The target is an FAD/NAD(P)-binding domain-containing protein from Diaporthales, or possibly one domain of it: MSPDKVVDVLIIGGGPAGLTVASTIVRQLHTAIVFDTGVYRNARTEHMHGVPGFDHVDPEVFRTKAKGDILRRYETVEFKKAYIEEVKKLDNGNFQVTDGWLKVYEGRKVVLAAGVRDIMPQIEGYDYCWGRGIFHSLFLHGYEERGGESAGLFAFDGLTSTSSVSQVGNMALQLSKNLRIYTNGNDDTASEVQANAWRPDFQSRVTIEKRAIRSLRMTSYEASEVLVTLEDGTQFKESFIAHHPLIEMNGPYVEQLDLETGSQGEIKVNAPFNETSVYGVFAAGDAASQMRTVPNAIYSGSLAASGLISQLQAENVKAG

The starting design is a 64-residue minibinder: ERRLTEEEAKKLLEEYYTNVRLGYSEEYGKVYKAITKYGERITFSEEARPKTEEGFREFIKDYQ

In silico complex, binder last:
């Protein structure tokens, strides 16, 4: 079945990245459909931080305001509450998506902005501690636990390179007196972290723990403190723990479009406009970046929008 | 392929989550509210969800 109308851009995801793409391309009269899956998790204290004008605000308030701003002034964007089950490239170079009602939509370009999910390591108690005492971003979390005796860093899964361990470790040391880096039985990672050139004033505050972790437990309902029990029964308390699990993209689109991915599962994008390995397919927000913040989602959405506008308009001109 | 009713979708969610119930969200209208194995609240839009059993099971696995 052919779609009734071909839009310029199919935007899969109604979060900050997708909303930014939509709000930008409408200024150049480009048409789009934004598909919003409507899945969200209500963490205990999920509030935005680092977003000027919206600090400590429920993300729903941000989304509602942004969507309202678009719909009030512009007529070229449609919003649909639909999970997209299938995306494919057509022979004519356009893209087709299929929603959960089996309705088909066609567009010239696609933006993947549906976010990611974390793949939890197989450690007893980890799942319960995630988001309560184990945090992905110390831009967002850790501040409330500042001044504690020790913070943890899990140097495994997506957080193993010398540069990333140093960056996140330094952030933890801004918030905590000491840092314990856990490599969970990985001697190669422990050696690499040990060889890392910490500043002299940080060296005495960093401990590397290579024994495997047996279990993790929250020590209370009210705080983020985690009790780490090692394989030999040794225990440490950490005011909070930083960790980057491996990730998978939300939705089946990586496999369906045969997209290149990075070492942690993220969609690989090309500078400067966040285009993927497939021409006309762009990615924005958490799907394309390890920096999981609303400002970064907005920034990457702006980059994708610029690339979309350039490609669409260049294609329109080439007849000649 | 056969489309799940609201009651069938709720029952399918009960295979993965606890305390599954219908509710309402101002943003999304009719929703399913549930508790994850982590003890967190999760919400699914009835309008947005895949309508087939196979599709919904794959969707749930992606968000678990």
């Amino acid at each position: 079945m052919s779609p009734d109308k071909v839009v310029d851009v199919l935007i899969i995801g109604g979060g900050p990245a997708g909303l930014t793409v939509a709000s930008t391309i409408v200024r150049q009269l480009h048409t789009a459909i934004v598909f919003d899956t409507g899945v969200y998790r209500n963490a205990r204290t999920e509030h935005m931080h680092g977003v000027p004008g919206f600090d400590h605000v429920d993300p729903e308030v941000f989304r509602t305001k942004a969507k309202g701003d678009i719909l009030r002034r512009y007529e070229t964007v449609e919003f649909k509450k639909a999970y997209i089950e299938e995306v494919k490239k057509l022979d004519n170079g356009n893209f087709q998506v299929t929603d959960g009602w089996l309705k088909v939509y066609e567009g010239r370009k696609v933006v993947l902005a549906a976010g990611v999910r974390d793949i939890m390591p197989q450690i007893e108690g980890y799942d319960y501690c995630w988001g309560r005492g184990i945090f992905h971003s110390l831009f967002l979390h850790g501040y409330e636990e500042r001044g504690g005796e020790s913070a943890g860093l899990f140097a495994f899964d997506g957080l193993t390179s010398t540069s990333s361990v140093s960056q996140v470790g330094n952030m933890a040391l801004q918030l905590s007196k000491n840092l314990r880096i856990y490599t969970n039985g990985n001697d190669d990672t422990a050696s690499e972290v040990q060889a890392n050139a910490w500043r002299p004033d940080f060296q005495s505050r960093v401990t590397i723990e290579k024994r495997a972790i047996r279990s993790l437990r929250m020590t209370s309902y009210e705080a983020s403190e985690v009790l780490v029990t090692l394989e030999d029964g040794t225990q440490f308390k950490e005011s909070f723990i930083a960790h980057h699990p491996l990730i998978e993209m939300n939705g089946p689109y990586v496999e369906q479009l045969d997209l290149e991915t990075g070492s942690q599962g993220e969609i690989k994008v090309n500078a400067p406009f966040n285009e993927t390995s497939v021409y006309g397919v762009f990615a924005a927000g958490d799907a394309a970046s390890q920096m999981r913040t609303v400002p970064n989602a907005i920034y990457s959405g702006s980059l994708a929008a610029s690339g979309l506008i350039s490609q669409l308009q260049a294609e329109n001109v080439k007849a000649g | 392929e056969r489309r799940l009713t609201e009651e069938e979708a709720k029952k399918l969610l009960e295979e993965y989550y606890t305390n599954v119930r219908l509710g309402y969200s101002e943003e999304y209208g009719k929703v399913y509210k549930a508790i994850t194995k982590y003890g967190e609240r999760i919400t699914f839009s009835e309008e947005a969800r895949p309508k087939t059993e196979e599709g919904f099971r794959e969707f749930i696995k992606d968000y678990q």

The site centres on target residues Asp36 to Asn42, with which the binder's third strand pairs through backbone hydrogen bonds. The binder loop after that strand runs across target Lys81 to Glu85 and on to Gly100 and Trp101, while the binder's C-terminal region meets target Val39, Tyr83 and Arg117. All structures and outcomes here come from computational prediction, not measurement, and real binding may differ. Each mutant is compared with the current lead, which at first is the starting design.

## Mutant 1: p.Glu27Gln

Binder Glu27, in a loop, forms a salt bridge with target Arg63 but also lies near the like-charged Asp36 and Glu60. Replacing it with glutamine is predicted to be strongly deleterious. The mutant cannot be placed reliably on the target, so its contacts are unknown. The salt bridge probably contributes more than the nearby repulsion costs.

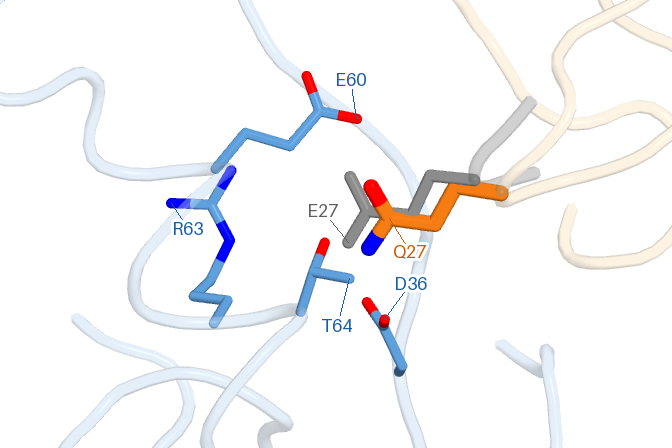
Binder p.Glu27Gln, with the old side chain in gray, the new one in orange, and target Asp36, Glu60, Arg63 and Thr64 in blue. These views use one predicted model apiece and draw its polar contacts as dashes; the text goes by what most predictions agree on, which may be fewer bonds.

## Mutant 2: p.Lys51Ala

The binder's loop residue Lys51 rests against target Gly100 and Trp101 and shares a backbone hydrogen bond with Gly100. Trimming it to alanine is expected to reduce affinity. No dependable binding arrangement emerges. Since alanine could make the same backbone bond, the loss suggests that the side chain's packing matters.

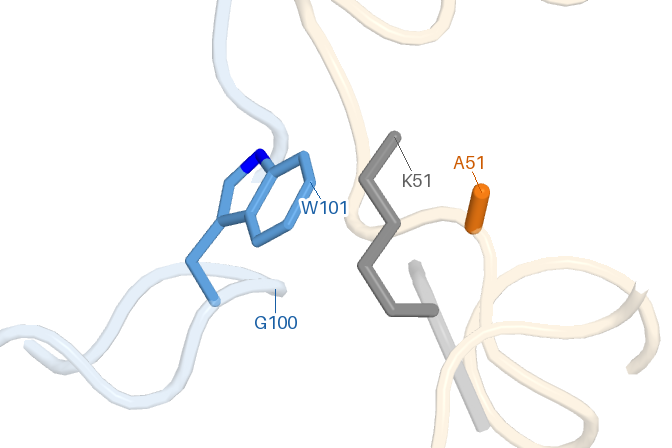
Binder p.Lys51Ala, overlaid on the lead's pose beside target Gly100 and Trp101.

## Mutant 3: p.Lys51Val

Valine puts a branched hydrophobic group where binder Lys51 meets target Gly100 and Trp101. This mutant is predicted to bind more weakly, and its position on the target is uncertain. Hydrophobicity alone seems insufficient, perhaps because valine lacks the reach of lysine's methylene chain.

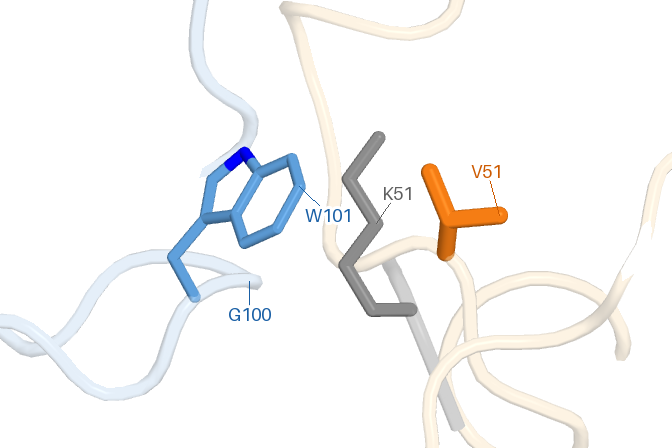
Binder p.Lys51Val, overlaid on the lead's pose beside target Gly100 and Trp101.

## Mutant 4: p.Phe44Tyr

On the binder's third strand, Phe44 leans on target Val39. Adding a hydroxyl to its ring is predicted to be neutral, and the lead is unchanged. Tyrosine keeps the Val39 contact, and its hydroxyl apparently finds no partner. Elsewhere, binder Phe59 gains contact with target Thr37, while binder Asp62 loses its backbone hydrogen bond to target Arg117.

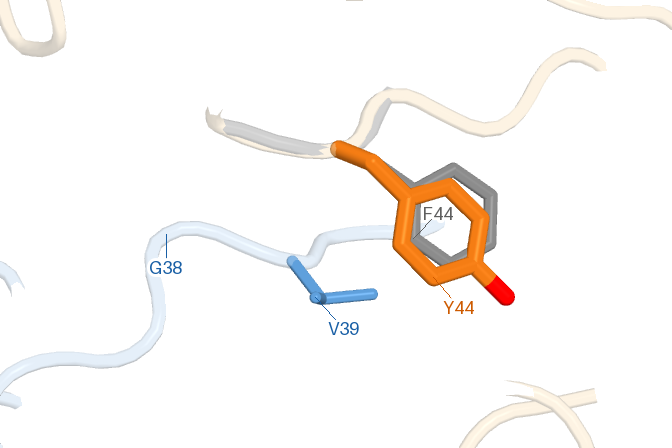
Binder p.Phe44Tyr with target Gly38 and Val39.

## Mutant 5: p.Ala48Leu

Binder Ala48 sits in a loop against target Thr37, Lys81 and Ala82, its backbone hydrogen-bonded to that of Tyr83. Leucine here is expected to reduce affinity sharply. The prediction yields no trustworthy complex. A likely explanation is that a space suited to a methyl group cannot take leucine without displacing the loop.

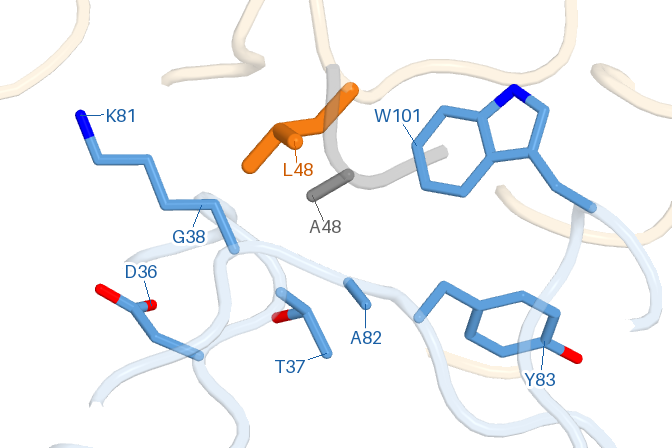
Binder p.Ala48Leu among target residues including Thr37, Lys81, Ala82 and Tyr83.

## Mutant 6: p.Tyr38His

In the loop before the third strand, binder Tyr38 touches target Asp127 and hydrogen-bonds through its backbone to Arg132. Histidine is expected to leave affinity about the same and is not carried forward. It contacts target Asp127 and Tyr128 and hydrogen-bonds to Asp127, but the Arg132 bond disappears. The gains and the loss may simply cancel.

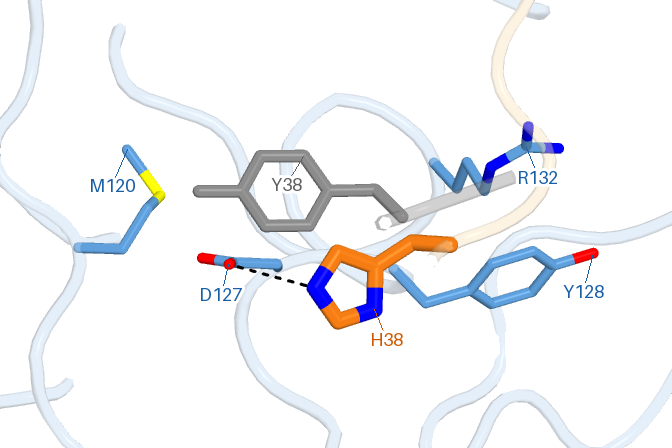
Binder p.Tyr38His with target Met120, Asp127, Tyr128 and Arg132.

## Mutant 7: p.Glu27Arg

This mutation reverses the charge of binder Glu27, which pairs with target Arg63 near Asp36 and Glu60. The mutant is predicted to bind far more weakly, with no well-defined placement. Although arginine could in principle complement the acidic residues, it would also face Arg63. Together with the glutamine result, this suggests that the position needs its negative charge.

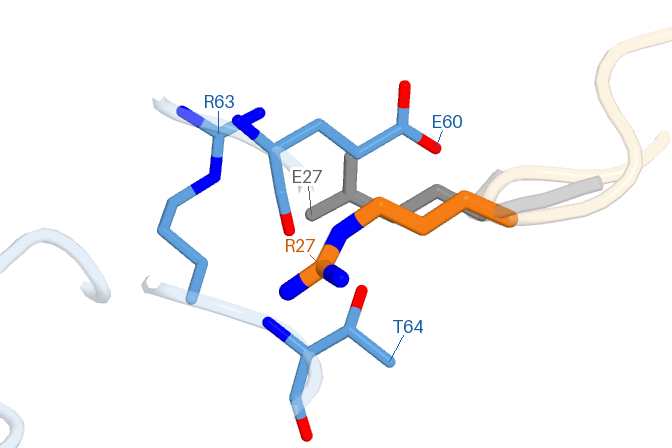
Binder p.Glu27Arg, overlaid on the lead's pose near target Glu60, Arg63 and Thr64.

## Mutant 8: p.Tyr28Arg

Tyr28, on the binder's second strand, lies against target Asp36, Gly38 and Tyr40 and hydrogen-bonds to Asp36. Arginine in its place is predicted to be highly deleterious. The complex is too uncertain for new contacts to be assigned. Presumably a possible charge pair with Asp36 cannot replace a rigid ring that both covers the surface and positions a hydroxyl.

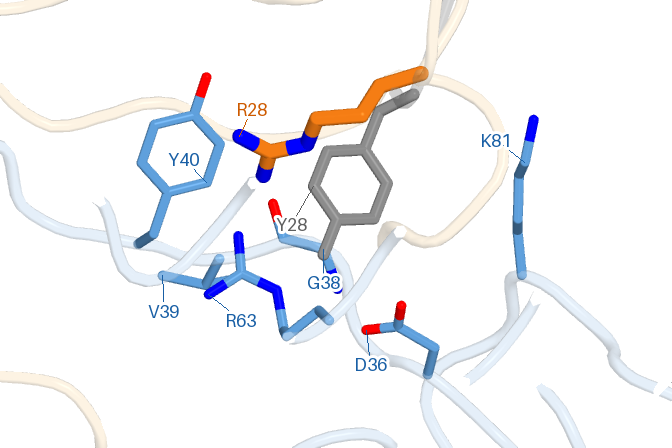
Binder p.Tyr28Arg, overlaid on the lead's pose near target residues including Asp36, Gly38 and Tyr40.

## Mutant 9: p.Arg3Phe

Near the binder's N terminus, Arg3 contacts target Trp101 and hydrogen-bonds to its backbone. Phenylalanine is expected to enhance affinity greatly, and this mutant becomes the current lead. The hydrogen bond is gone, but the ring settles against both Trp101 and Leu102 of the target. These nonpolar side chains probably suit an aromatic partner better than a charged one, which is costly to remove from water.

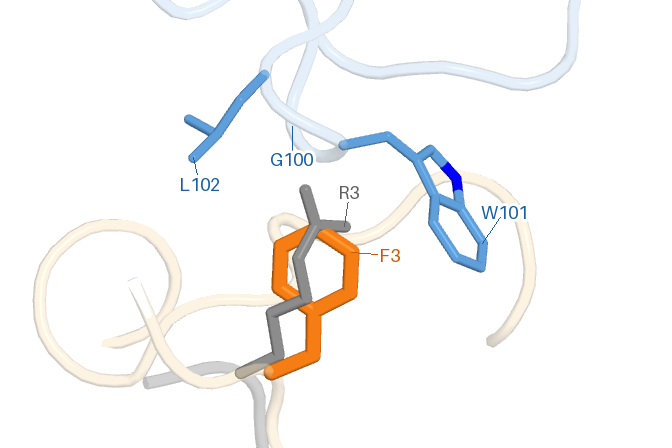
Binder p.Arg3Phe with target Gly100, Trp101 and Leu102.

## Mutant 10: p.Glu47Tyr

In the current lead, the binder's loop residue Glu47 touches target Lys81, and its backbone hydrogen-bonds to Trp101. The change to tyrosine is predicted to be neutral and is not retained. Tyrosine preserves both interactions and adds packing against Trp101. Losses elsewhere may offset this: binder Glu40 gives up a salt bridge with target Arg44, and binder Ala48 no longer touches target Thr37.

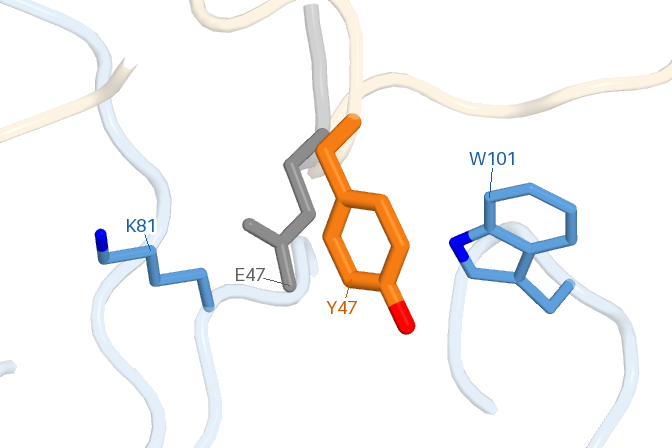
Binder p.Glu47Tyr with target Lys81 and Trp101.

## Mutant 11: p.Lys51Tyr

With Phe3 in place, tyrosine replaces binder Lys51 alongside target Gly100 and Trp101. A large reduction in affinity is expected, and no credible binding mode results. Since alanine and valine are also disfavored, the position may need a side chain that is long yet slender and flexible. All three also remove a positive charge, so shape and charge cannot be separated.

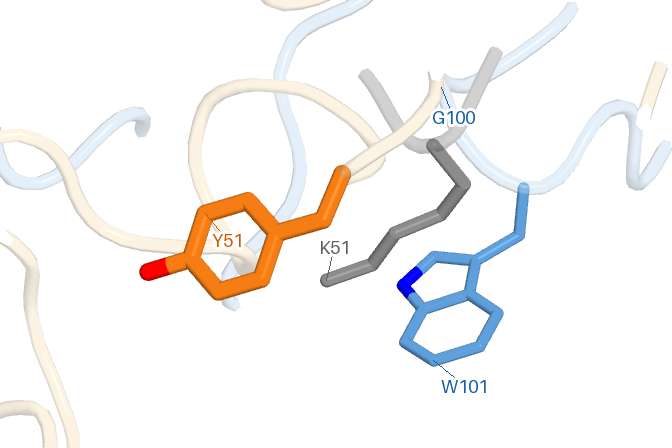
Binder p.Lys51Tyr, overlaid on the lead's pose beside target Gly100 and Trp101.

## Mutant 12: p.Pro50Tyr

Binder Pro50 nestles against target Tyr83 and Glu85. With tyrosine here, the binder is predicted to bind much more weakly, and its orientation is unresolved. Proline restricts the backbone and may hold this loop in shape for the hydrogen bonds made by binder Ala48 and Lys51. Tyrosine would relax that restraint while adding bulk.

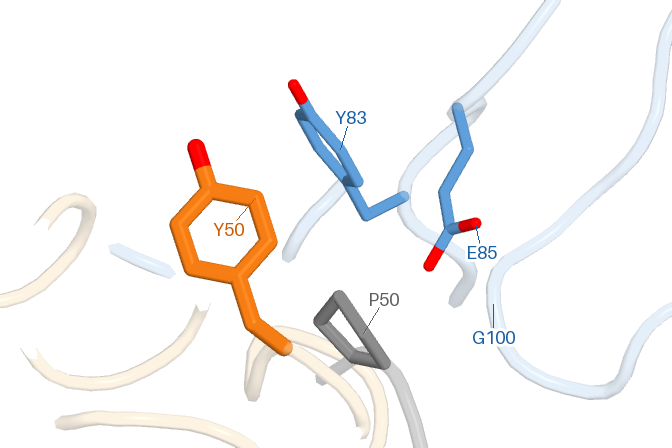
Binder p.Pro50Tyr with target Tyr83, Glu85 and Gly100.

## Mutant 13: p.Phe44Ile

Isoleucine replaces the ring of binder Phe44, which contacts target Val39. The mutation is predicted to be beneficial and joins p.Arg3Phe in the current lead. Ile44 only grazes target Gly38. Binder Glu27 gains a backbone hydrogen bond to target Glu60, while binder Glu40 and Ala48 lose their contacts with target Arg44 and Thr37, respectively. These contacts do not explain the improvement, although β-branched residues favor strands and isoleucine may steady this one.

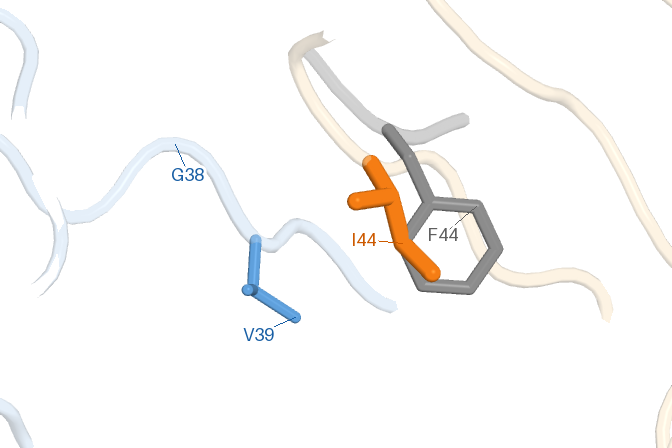
Binder p.Phe44Ile with target Gly38 and Val39.

## Mutant 14: p.Lys51Tyr

Binder Lys51, still against target Gly100 and Trp101, now becomes tyrosine in the lead carrying Phe3 and Ile44. The mutation is again predicted to be strongly deleterious, leaving no reliable picture of the interface. The preference for lysine thus appears independent of the change at binder position 44.

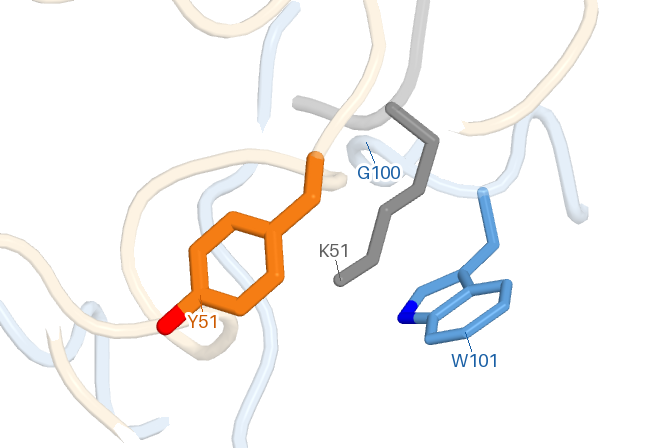
Binder p.Lys51Tyr, superimposed on the lead's pose with target Gly100 and Trp101.

## Mutant 15: p.Ala48Met

In the current lead, binder Ala48 touches target Lys81 and Ala82 and shares a backbone hydrogen bond with Tyr83. Methionine is expected to reduce affinity, so alanine stays. The longer side chain additionally reaches target Thr37 and Gly38, and some packing is gained elsewhere. However, the Tyr83 bond is lost, as are binder Glu27's interactions with target Glu60 and Arg63. As with leucine, bulk probably shifts the binder, though the more flexible methionine may be easier to accommodate.

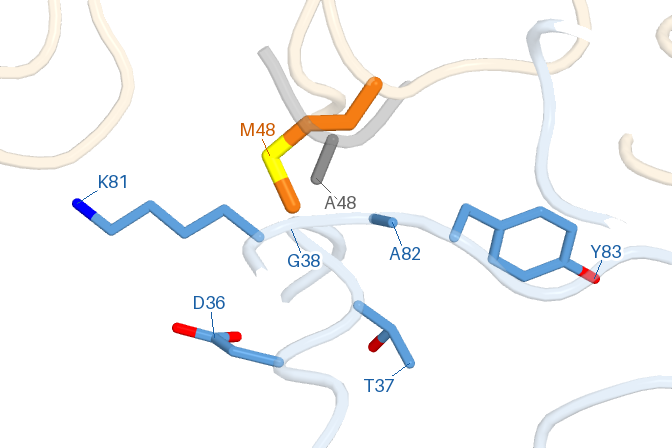
Binder p.Ala48Met among target residues including Thr37, Gly38, Lys81, Ala82 and Tyr83.

## Mutant 16: p.Asp62Tyr

Asp62, in the binder's second helix, hydrogen-bonds through its backbone to target Arg117. The tyrosine mutant is predicted to bind more tightly and becomes the current lead. Tyr62 lies against target Gly251 and Pro252, and its backbone bonds to target Arg41, an interaction that binder Tyr63 loses. Binder Tyr38 also gains contact with target Met120. The benefit plausibly comes from the ring covering a glycine-proline loop, a surface that offers little to a carboxylate.

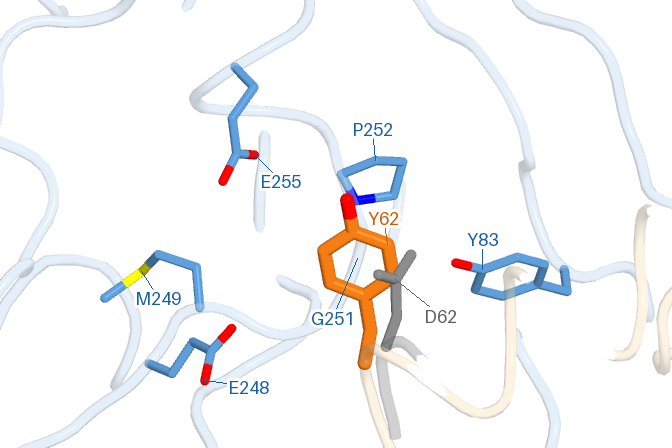
Binder p.Asp62Tyr near target residues including Met249, Gly251 and Pro252.

## The final design

The best design of the series carries p.Arg3Phe, p.Phe44Ile and p.Asp62Tyr. It is predicted to bind far more tightly than the starting design, and its interface is modelled with confidence.

Its sequence is: ERFLTEEEAKKLLEEYYTNVRLGYSEEYGKVYKAITKYGERITISEEARPKTEEGFREFIKYYQ

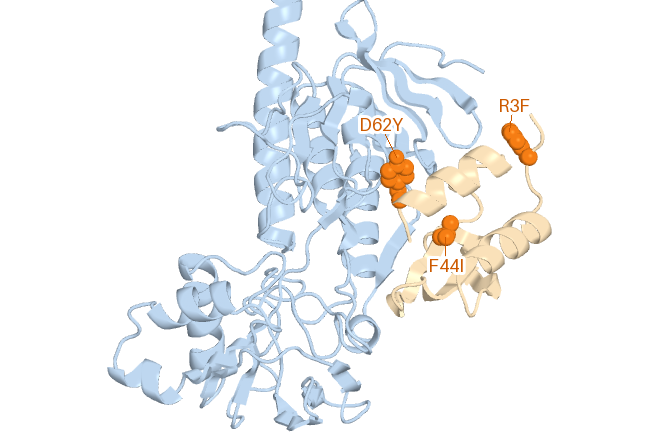
The final complex, with the target in pale blue, the binder in pale orange, and side chains that differ from the start as orange spheres.

The predictions favor a binder anchored by backbone hydrogen bonds, from its third strand to target Gly38, Tyr40 and Asn42, and from the following loop to target Tyr83 and Gly100. That loop does best with a small alanine at 48, a rigid proline at 50 and a long, flexible lysine at 51. Binder position 27 favors glutamate facing target Arg63, and position 28 favors tyrosine against target Asp36 and Tyr40. Binder Phe59 and Tyr63 cover target Val39 and Tyr83, although no mutant tests them.

Around this core, the predictions favor aromatic side chains at binder position 3, beside target Trp101, and at 62, over target Gly251 and Pro252. At binder position 44, isoleucine is preferred to phenylalanine or tyrosine despite making little contact, while 38 tolerates histidine and 47 tolerates tyrosine. The binder changes to avoid are enlarging Ala48, neutralizing or reversing Glu27, exchanging Tyr28 for arginine or Pro50 for tyrosine, and making position 51 short or aromatic.